Substitutions in a minibinder against a vancomycin B-type resistance protein

The target is a vancomycin B-type resistance protein from Flavobacterium, or possibly one domain of it.

Target sequence: MIKRHITDLKFISKNRFAQKRPQENISGFSITIKQEIKKGTHFDNKIHNLKLASKTINQVCIYPDELFSFWKIVGNPSERNGFKKGRNIVNQKISEETGGGLCQLSGIIYHTALLANLEILERHNHSVDIYSEEERFTPLGADATVVYGYKDLRIKNNNPFPVQFKIEIEGSGISCSLNSQKEIEEHHVTFNIIDKGRKIEVVTFIENKKAAISFYNKLRS

The site includes target strands at Phe29–Gln35 and Val189–Ile193, helical residues His111 and Leu115, and a loop from Tyr131 to Leu140. The 65-residue binder faces it with three strands.

Starting binder: GLYVSFLFYFRDPNGNLTVIWPYVQIPSDSPEDIERAFEEELAKARRELPGARFLGYQEQRYEVR

In silico complex, binder last:
């Protein structure tokens, strides 16, 4: 009994979540992805939601072995917390919900983490390939959907030094940098798309190692 | 329509990595149309990242019914 409780306490103490540290700013080296924020329904609200969430993400330093959690940092994307109505995907359908558009932010963070070979503890792809060709802003397989209370993005800093995501939004552009004081080896990430009829399979490789398999249902026309 | 994308990898003079994913419509999947799209998008990326060294790319194609 006592030995089991000690083991459980050791497990809990090893899984620390990164916290906001507004006075800390990590610079030196960076790995950066840039994306376009596509014009569309609720574009201004999407920009607002992205900026609001990015402000809190930009205050977080991720120390060695700490976990970045999208929702623990951003919090509930409610109107009370200042979020606006935007486009979301719910049950394989495009809909409008408060906090809509945040999946672009979680997606760019996920892709940046892959390039830095950070450890992915939780990631969820969209259930369908929802993007028309005009709307695509990231490779299929690089997406990471988030749903408050249900689907999170969780990334462990497996480096022996702290790192920090920095999100910049300017006009219709968004970038995500992973910043560090020590050089992080960049990794070549590939997304191999395989058409399986009713589904699309995407195999993600970090260099030559399989990192993820994602399945997407095709949208009915 | 046919679309092609390039995942471009750049390194600046300070050693920082920048990755850009241009995604563009092409009139056909001919080598000539793909090469033209590649050259146009690479030139645009170089203007956005002055002084950065091009390291390589990944190409993907997307077809819409």
């Amino acid at each position: 009994m006592i030995k089991r409780h000690i083991t459980d306490l050791k497990f809990i103490s090893k899984n620390r979540f990164a916290q906001k540290r507004p006075q800390e700013n990590i610079s030196g080296f960076s790995i950066t992805i840039k994306q376009e924020i596509k014009k569309g329904t609720h574009f201004d609200n999407k920009i607002h939601n992205l900026k609001l969430a990015s402000k809190t993400i930009n205050q977080v330093c991720i120390y060695p072995d700490e976990l970045f959690s999208f929702w623990k940092i951003v919090g509930n994307p409610s109107e009370r917390n200042g979020f606006k109505k935007g486009r979301n995907i719910v049950n394989q359908k495009i809909s409008e919900e408060t906090g809509g558009g945040l999946c672009q932010l979680s997606g760019i963070i996920y892709h940046t983490a892959l390039l830095a070979n950070l450890e992915i503890l939780e990631r969820h792809n969209h259930s369908v390939d929802i993007y028309s060709e005009e709307e695509r802003f990231t490779p299929l397989g690089a997406d990471a959907t988030v749903v408050y209370g249900y689907k999170d993005l969780r990334i462990k800093n497996n480096n022996p030094f702290p790192v920090q995501f920095k999100i910049e939004i300017e006009g219709s552009g968004i970038s995500c940098s992973l910043n560090s004081q020590k050089e992080i080896e960049e990794h070549h990430v590939t997304f191999n798309i395989i058409d399986k009829g009713r589904k699309i399979e995407v195999v993600t490789f970090i260099e030559n190692k399989k990192a993820a398999i994602s399945f997407y249902n095709k949208l009915r026309s | 329509g046919l679309y092609v994308s390039f995942l471009f990898y750049f390194r600046d003079p300070n050693g920082n990595l920048t990755v850009i994913w241009p995604y563009v419509q092409i009139p056909s999947d001919s080598p000539e149309d793909i090469e033209r799209a590649f050259e146009e998008e690479l030139a645009k990326a170089r203007r956005e990242l002055p002084g950065a060294r091009f390291l390589g790319y990944q190409e993907q194609r997307y077809e819409v019914r």

All structures and outcomes here are computed, and none is measured.

Design 1. The binder with Tyr3→Asn should, by prediction, bind far less avidly than the starting design. Tyr3, on the binder's first strand, rests against target Glu133, and the variant has no reliable pose. Asparagine may be too short to reach this loop.

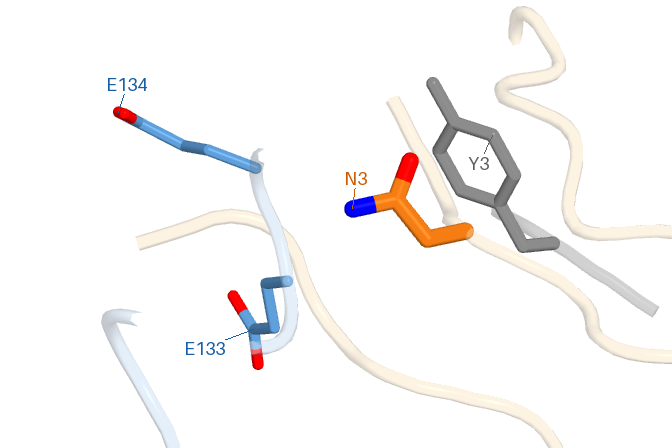
Tyr3→Asn near target Glu133 and Glu134, with the old side chain gray, the new one orange and target residues blue. Here and below, any dashes link polar atoms that lie close in one sampled model; the text follows the consensus of the predictions, so the two can differ.

Design 2. With Tyr9→Met, predicted binding is looser. This first-strand tyrosine lies against target Leu115 and His188 and hydrogen-bonds to the Val189 backbone. The variant's placement is uncertain, but methionine is hydrophobic without a ring or hydroxyl, and either omission could matter.

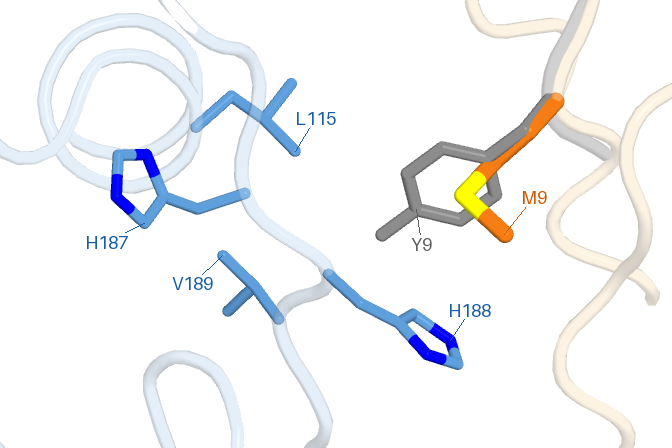
Tyr9→Met, overlaid on the earlier pose, near target Leu115, His188 and Val189.

Design 3. Gln58→Leu brings a large predicted loss of affinity. Gln58, on the binder's third strand, touches target Thr190, whereas the leucine variant cannot be placed reliably. A polar amide may suit the exposed edge of this target strand better than a branched hydrocarbon.

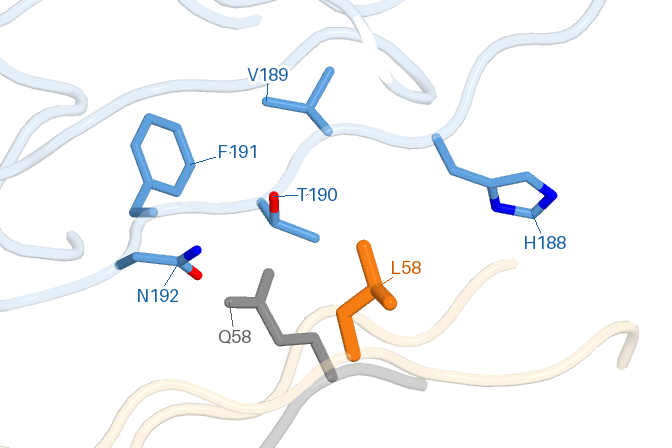
Gln58→Leu near target Val189, Thr190 and Phe191.

Design 4. Leu17→Asn is predicted to be much weaker than the best design so far. Leu17, on the second strand, pairs its backbone with target Ser30 and Thr32 and leans on Ile31 and Glu186. No dependable pose emerges with asparagine, which is polar and less inclined to form strands, so it may undermine both packing and pairing.

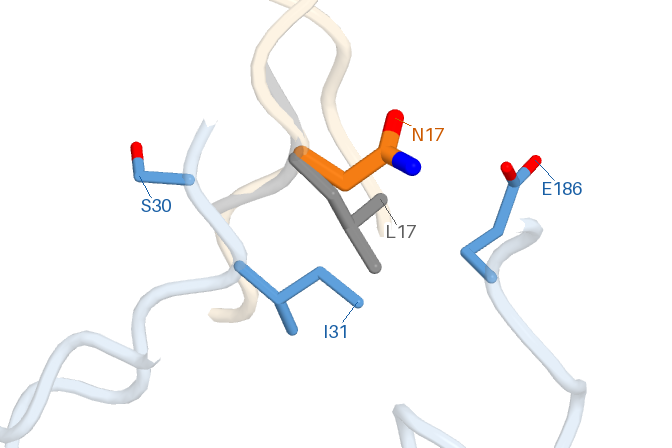
Leu17→Asn, overlaid on the earlier pose, near target Ser30, Ile31 and Glu186.

Design 5. If the binder takes on Tyr3→His, its predicted engagement is severely impaired. The contact with target Glu133 gives way to an unresolved pose. Since histidine fares poorly as well as asparagine, a small ring seems insufficient, and tyrosine's length or hydroxyl may be needed.

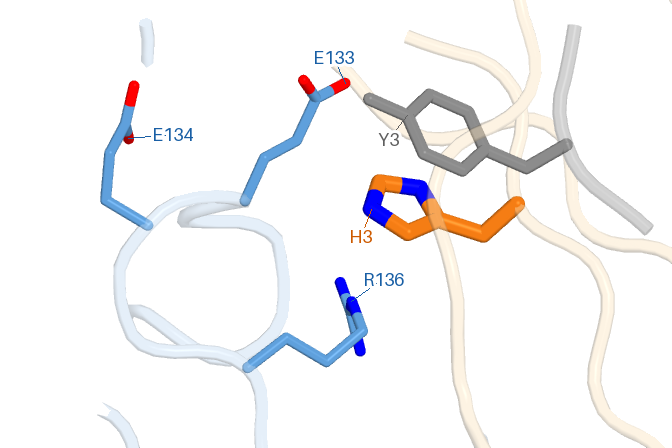
Tyr3→His near target Glu133, Glu134 and Arg136.

Design 6. The binder with Val19→Ala is expected to bind far less avidly. Val19, on the second strand, makes backbone hydrogen bonds with target Thr32 and Lys34 and rests on Leu115. The alanine variant has no settled position. Removing valine's branches probably costs both hydrophobic contact and strand preference.

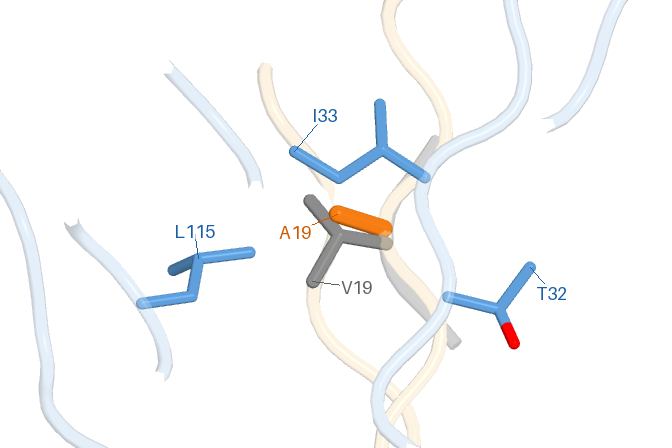
Val19→Ala near target Thr32, Ile33 and Leu115.

Design 7. With Leu49→His, predicted binding is much tighter, and this becomes the best design so far. In a binder loop, leucine only grazes target Lys34, while histidine lies against it. Binder Ile20 also meets Lys34 and Asn16 gains a hydrogen bond to target Ser30, although Leu17 loses its Ser30 pairing and Ile31 contact. Closer packing around the lysine may help in this sequence.

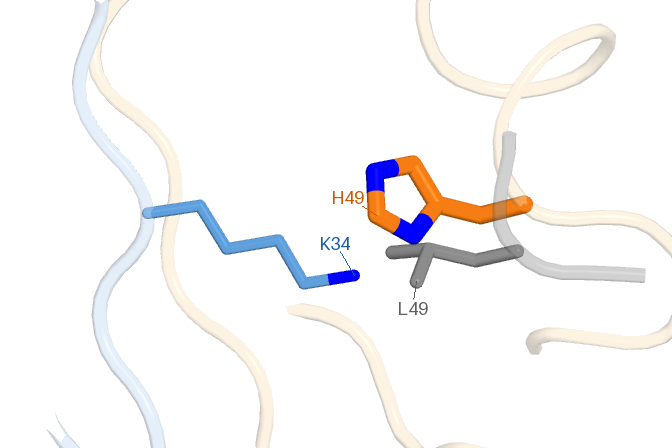
Leu49→His beside target Lys34.

Design 8. Leu7→Ile brings a predicted loss of affinity. First-strand Leu7 touches target His111; isoleucine keeps this and adds Pro139 and Phe191. Binder Tyr3 also reaches target Glu134, and Gln60 bonds to the Leu140 backbone. These gains do not explain the loss, and His49 remains the only retained change.

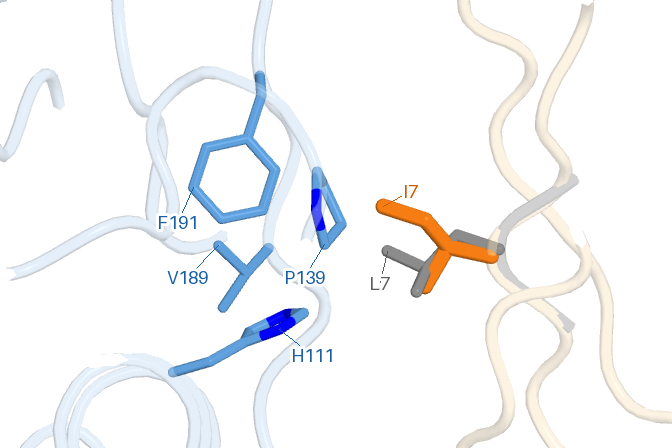
Leu7→Ile near target His111, Pro139 and Phe191.

Design 9. Gln60→Ile with Arg65→Ser is predicted to be much weaker than the best design so far. Third-strand Gln60 hydrogen-bonds to the target Phe191 backbone and touches Ile193, while terminal Arg65 only brushes Glu133 and Ser221. The variant has no trustworthy pose. Isoleucine cannot supply that side-chain bond, but the two effects cannot be separated.

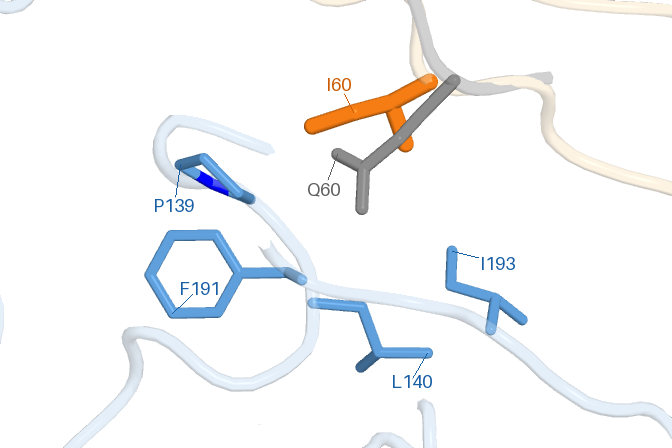
Gln60→Ile, overlaid on the earlier pose, near target Leu140, Phe191 and Ile193.

Design 10. If the binder takes on Tyr62→His, its predicted engagement falls sharply. Tyr62, on the third strand, lies against target Arg136 and Ile193 and hydrogen-bonds to the Leu140 backbone. Placement becomes uncertain with histidine, which may be too short to span these partners.

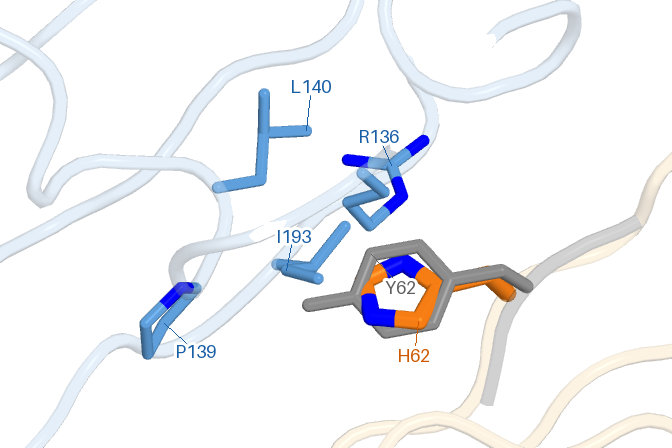
Tyr62→His, overlaid on the earlier pose, near target Arg136, Leu140 and Ile193.

Design 11. The binder with Asn16→His is expected to bind far less avidly. Second-strand Asn16 sits against target Phe29 and Ser30 and hydrogen-bonds to Ser30, including its backbone. The variant cannot be positioned reliably, suggesting that a ring does not reproduce the small amide's bonding geometry.

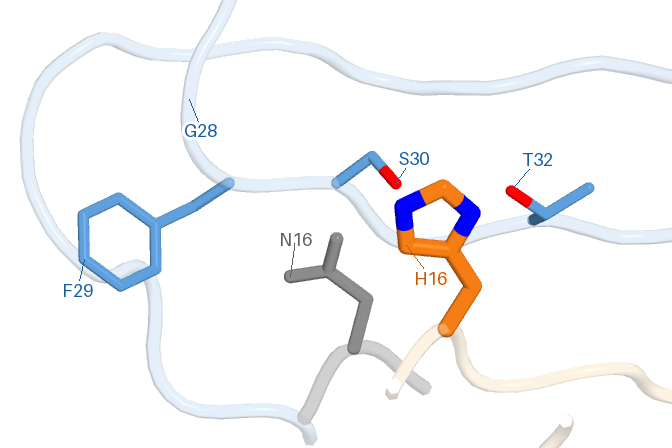
Asn16→His near target Phe29, Ser30 and Thr32.

Design 12. With Tyr62→Asp, predicted binding is much looser. No convincing pose replaces tyrosine's contacts with target Arg136, Leu140 and Ile193, even though aspartate could in principle pair with the arginine. Together with the histidine result, this suggests a need for a large aromatic surface.

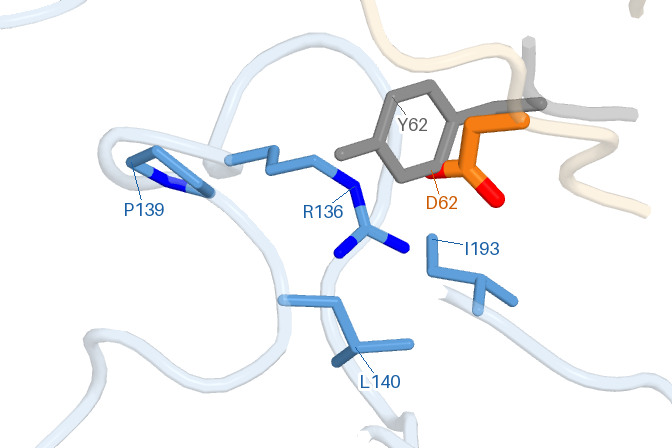
Tyr62→Asp near target Arg136, Leu140 and Ile193.

Design 13. Asn16→Arg brings a large predicted loss of affinity. Arginine can donate hydrogen bonds, yet no stable arrangement replaces asparagine's hold on target Phe29 and Ser30. Both replacements here are bulkier, so a compact side chain may be what fits.

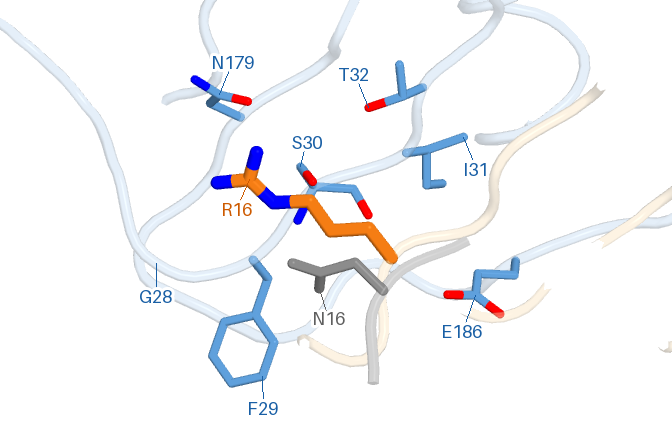
Asn16→Arg, overlaid on the earlier pose, near target Phe29, Ser30 and Glu186.

Design 14. Trp21→Phe with Pro22→Thr is predicted to be stronger than the best design so far, and both second-strand substitutions carry forward. Phenylalanine keeps tryptophan's contacts with target Arg136 through Pro139 and adds a backbone hydrogen bond with Lys34. Neither residue at position 22 steadily touches the target. Binder Leu7 and Gln60 now reach Pro139, and Gln58 bonds to the Val189 backbone. Meanwhile, Asn16 loses a bond to Ser30, Tyr23 its bond to Arg136, and Ile20 its Lys34 contact. A smaller ring may seat better, or removing proline may regularize the strand; neither substitution is tested alone.

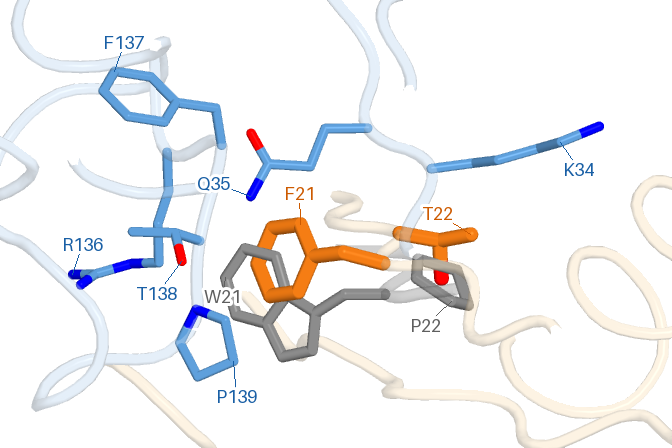
Trp21→Phe and Pro22→Thr near target Lys34 and Arg136 through Pro139.

Design 15. If the binder takes on Val19→Glu and Arg65→Leu, its predicted engagement is severely impaired. Val19 pairs with target Thr32 and Lys34 and touches Ile33 and Leu115, while Arg65 skims Ser132 and Ser221. The variant's pose is unresolved. A charge beside those hydrophobic residues is a plausible cause, though the terminal change may contribute.

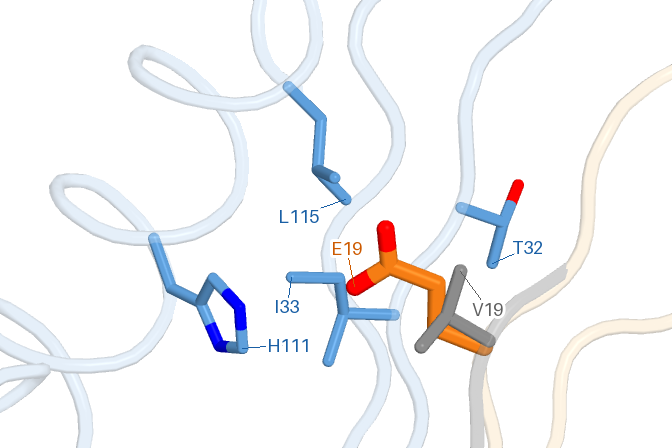
Val19→Glu, overlaid on the earlier pose, near target Thr32, Ile33 and Leu115.

Design 16. The binder with Arg65→Asn is expected to bind less avidly. Arginine's glancing contacts with target Ser132 and Ser221 shrink to Ser132 alone, while binder Gln60 regains its bond to the Phe191 backbone. These shifts hardly explain the result. Lost positive charge near the target's acidic Glu133–Glu135 stretch could play a part.

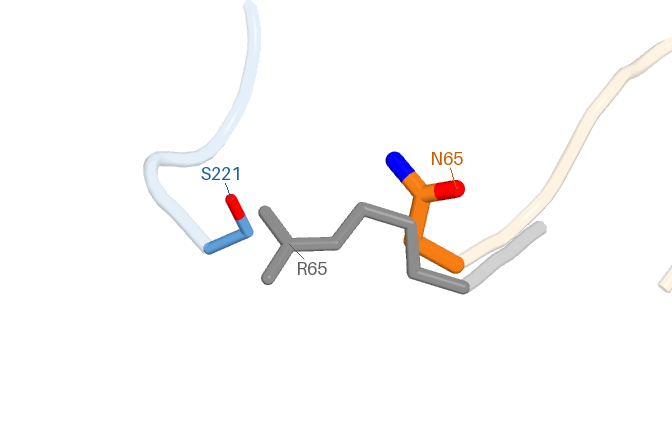
Arg65→Asn near target Ser221.

Design 17. With His49→Leu, predicted binding is tighter, and the reversion is kept. Histidine packs against and hydrogen-bonds to target Lys34, which leucine only grazes. However, binder Ile20 regains Lys34, Thr18 meets Thr32 and Tyr3 bonds to Glu134, while Val19 loses Leu115. The contrast with design 7 suggests that the preference at position 49 depends on positions 21 and 22.

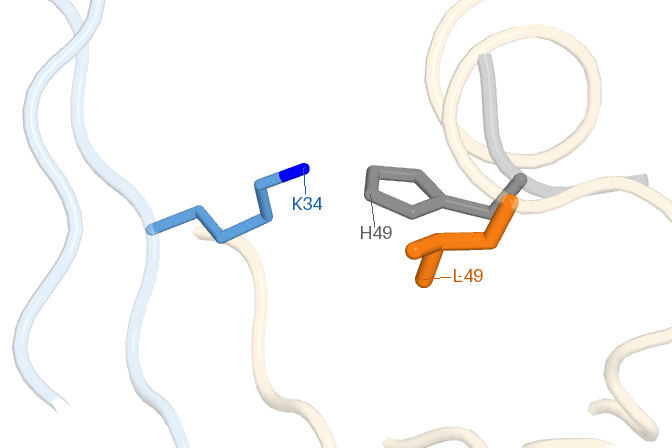
His49→Leu beside target Lys34.

Design 17 is the best overall. It differs from the start only by Trp21→Phe and Pro22→Thr, and is predicted to bind far better, with a confidently modelled interface.

Final binder: GLYVSFLFYFRDPNGNLTVIFTYVQIPSDSPEDIERAFEEELAKARRELPGARFLGYQEQRYEVR

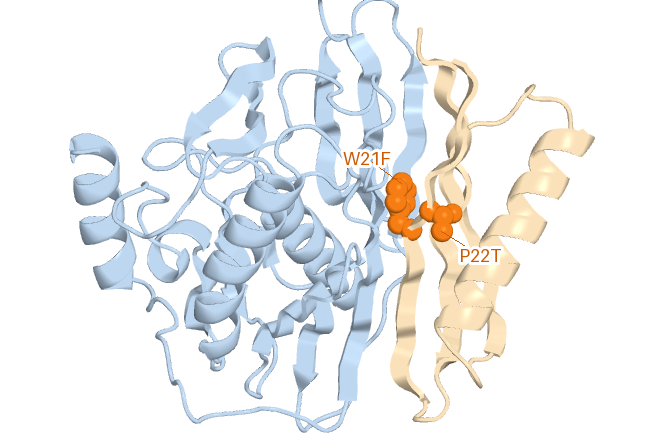
The final complex, with the target pale blue, the binder pale orange and side chains that differ from the start as orange spheres.

The predictions favor a binder strand that pairs with target Thr32 and Lys34 through the backbones of Leu17, Val19 and Phe21. They favor branched hydrophobic side chains at 17 and 19, a compact amide at 16 against target Ser30, and phenylalanine against the Arg136–Pro139 loop, accompanied by threonine at 22.

On the other binder strands, they favor tyrosines at 3 and 62, facing target Glu134 and Arg136, leucine at 7 against His111 and Pro139, and glutamine at 58 bonding to the Val189 backbone. Gln60 bonds to the Leu140 backbone but is only tested in a pair, and the salt bridge from Arg11 to target Glu186 is untested. Tyr9 and Arg65 are worth keeping despite having no steady contact in the final model.

The changes to avoid, on these predictions, are shrinking the tyrosines or Val19, enlarging Asn16, making position 17 polar and replacing the amide at 58 with a hydrocarbon. Extra contacts alone are a poor guide, and position 49 needs reassessing whenever the second strand changes.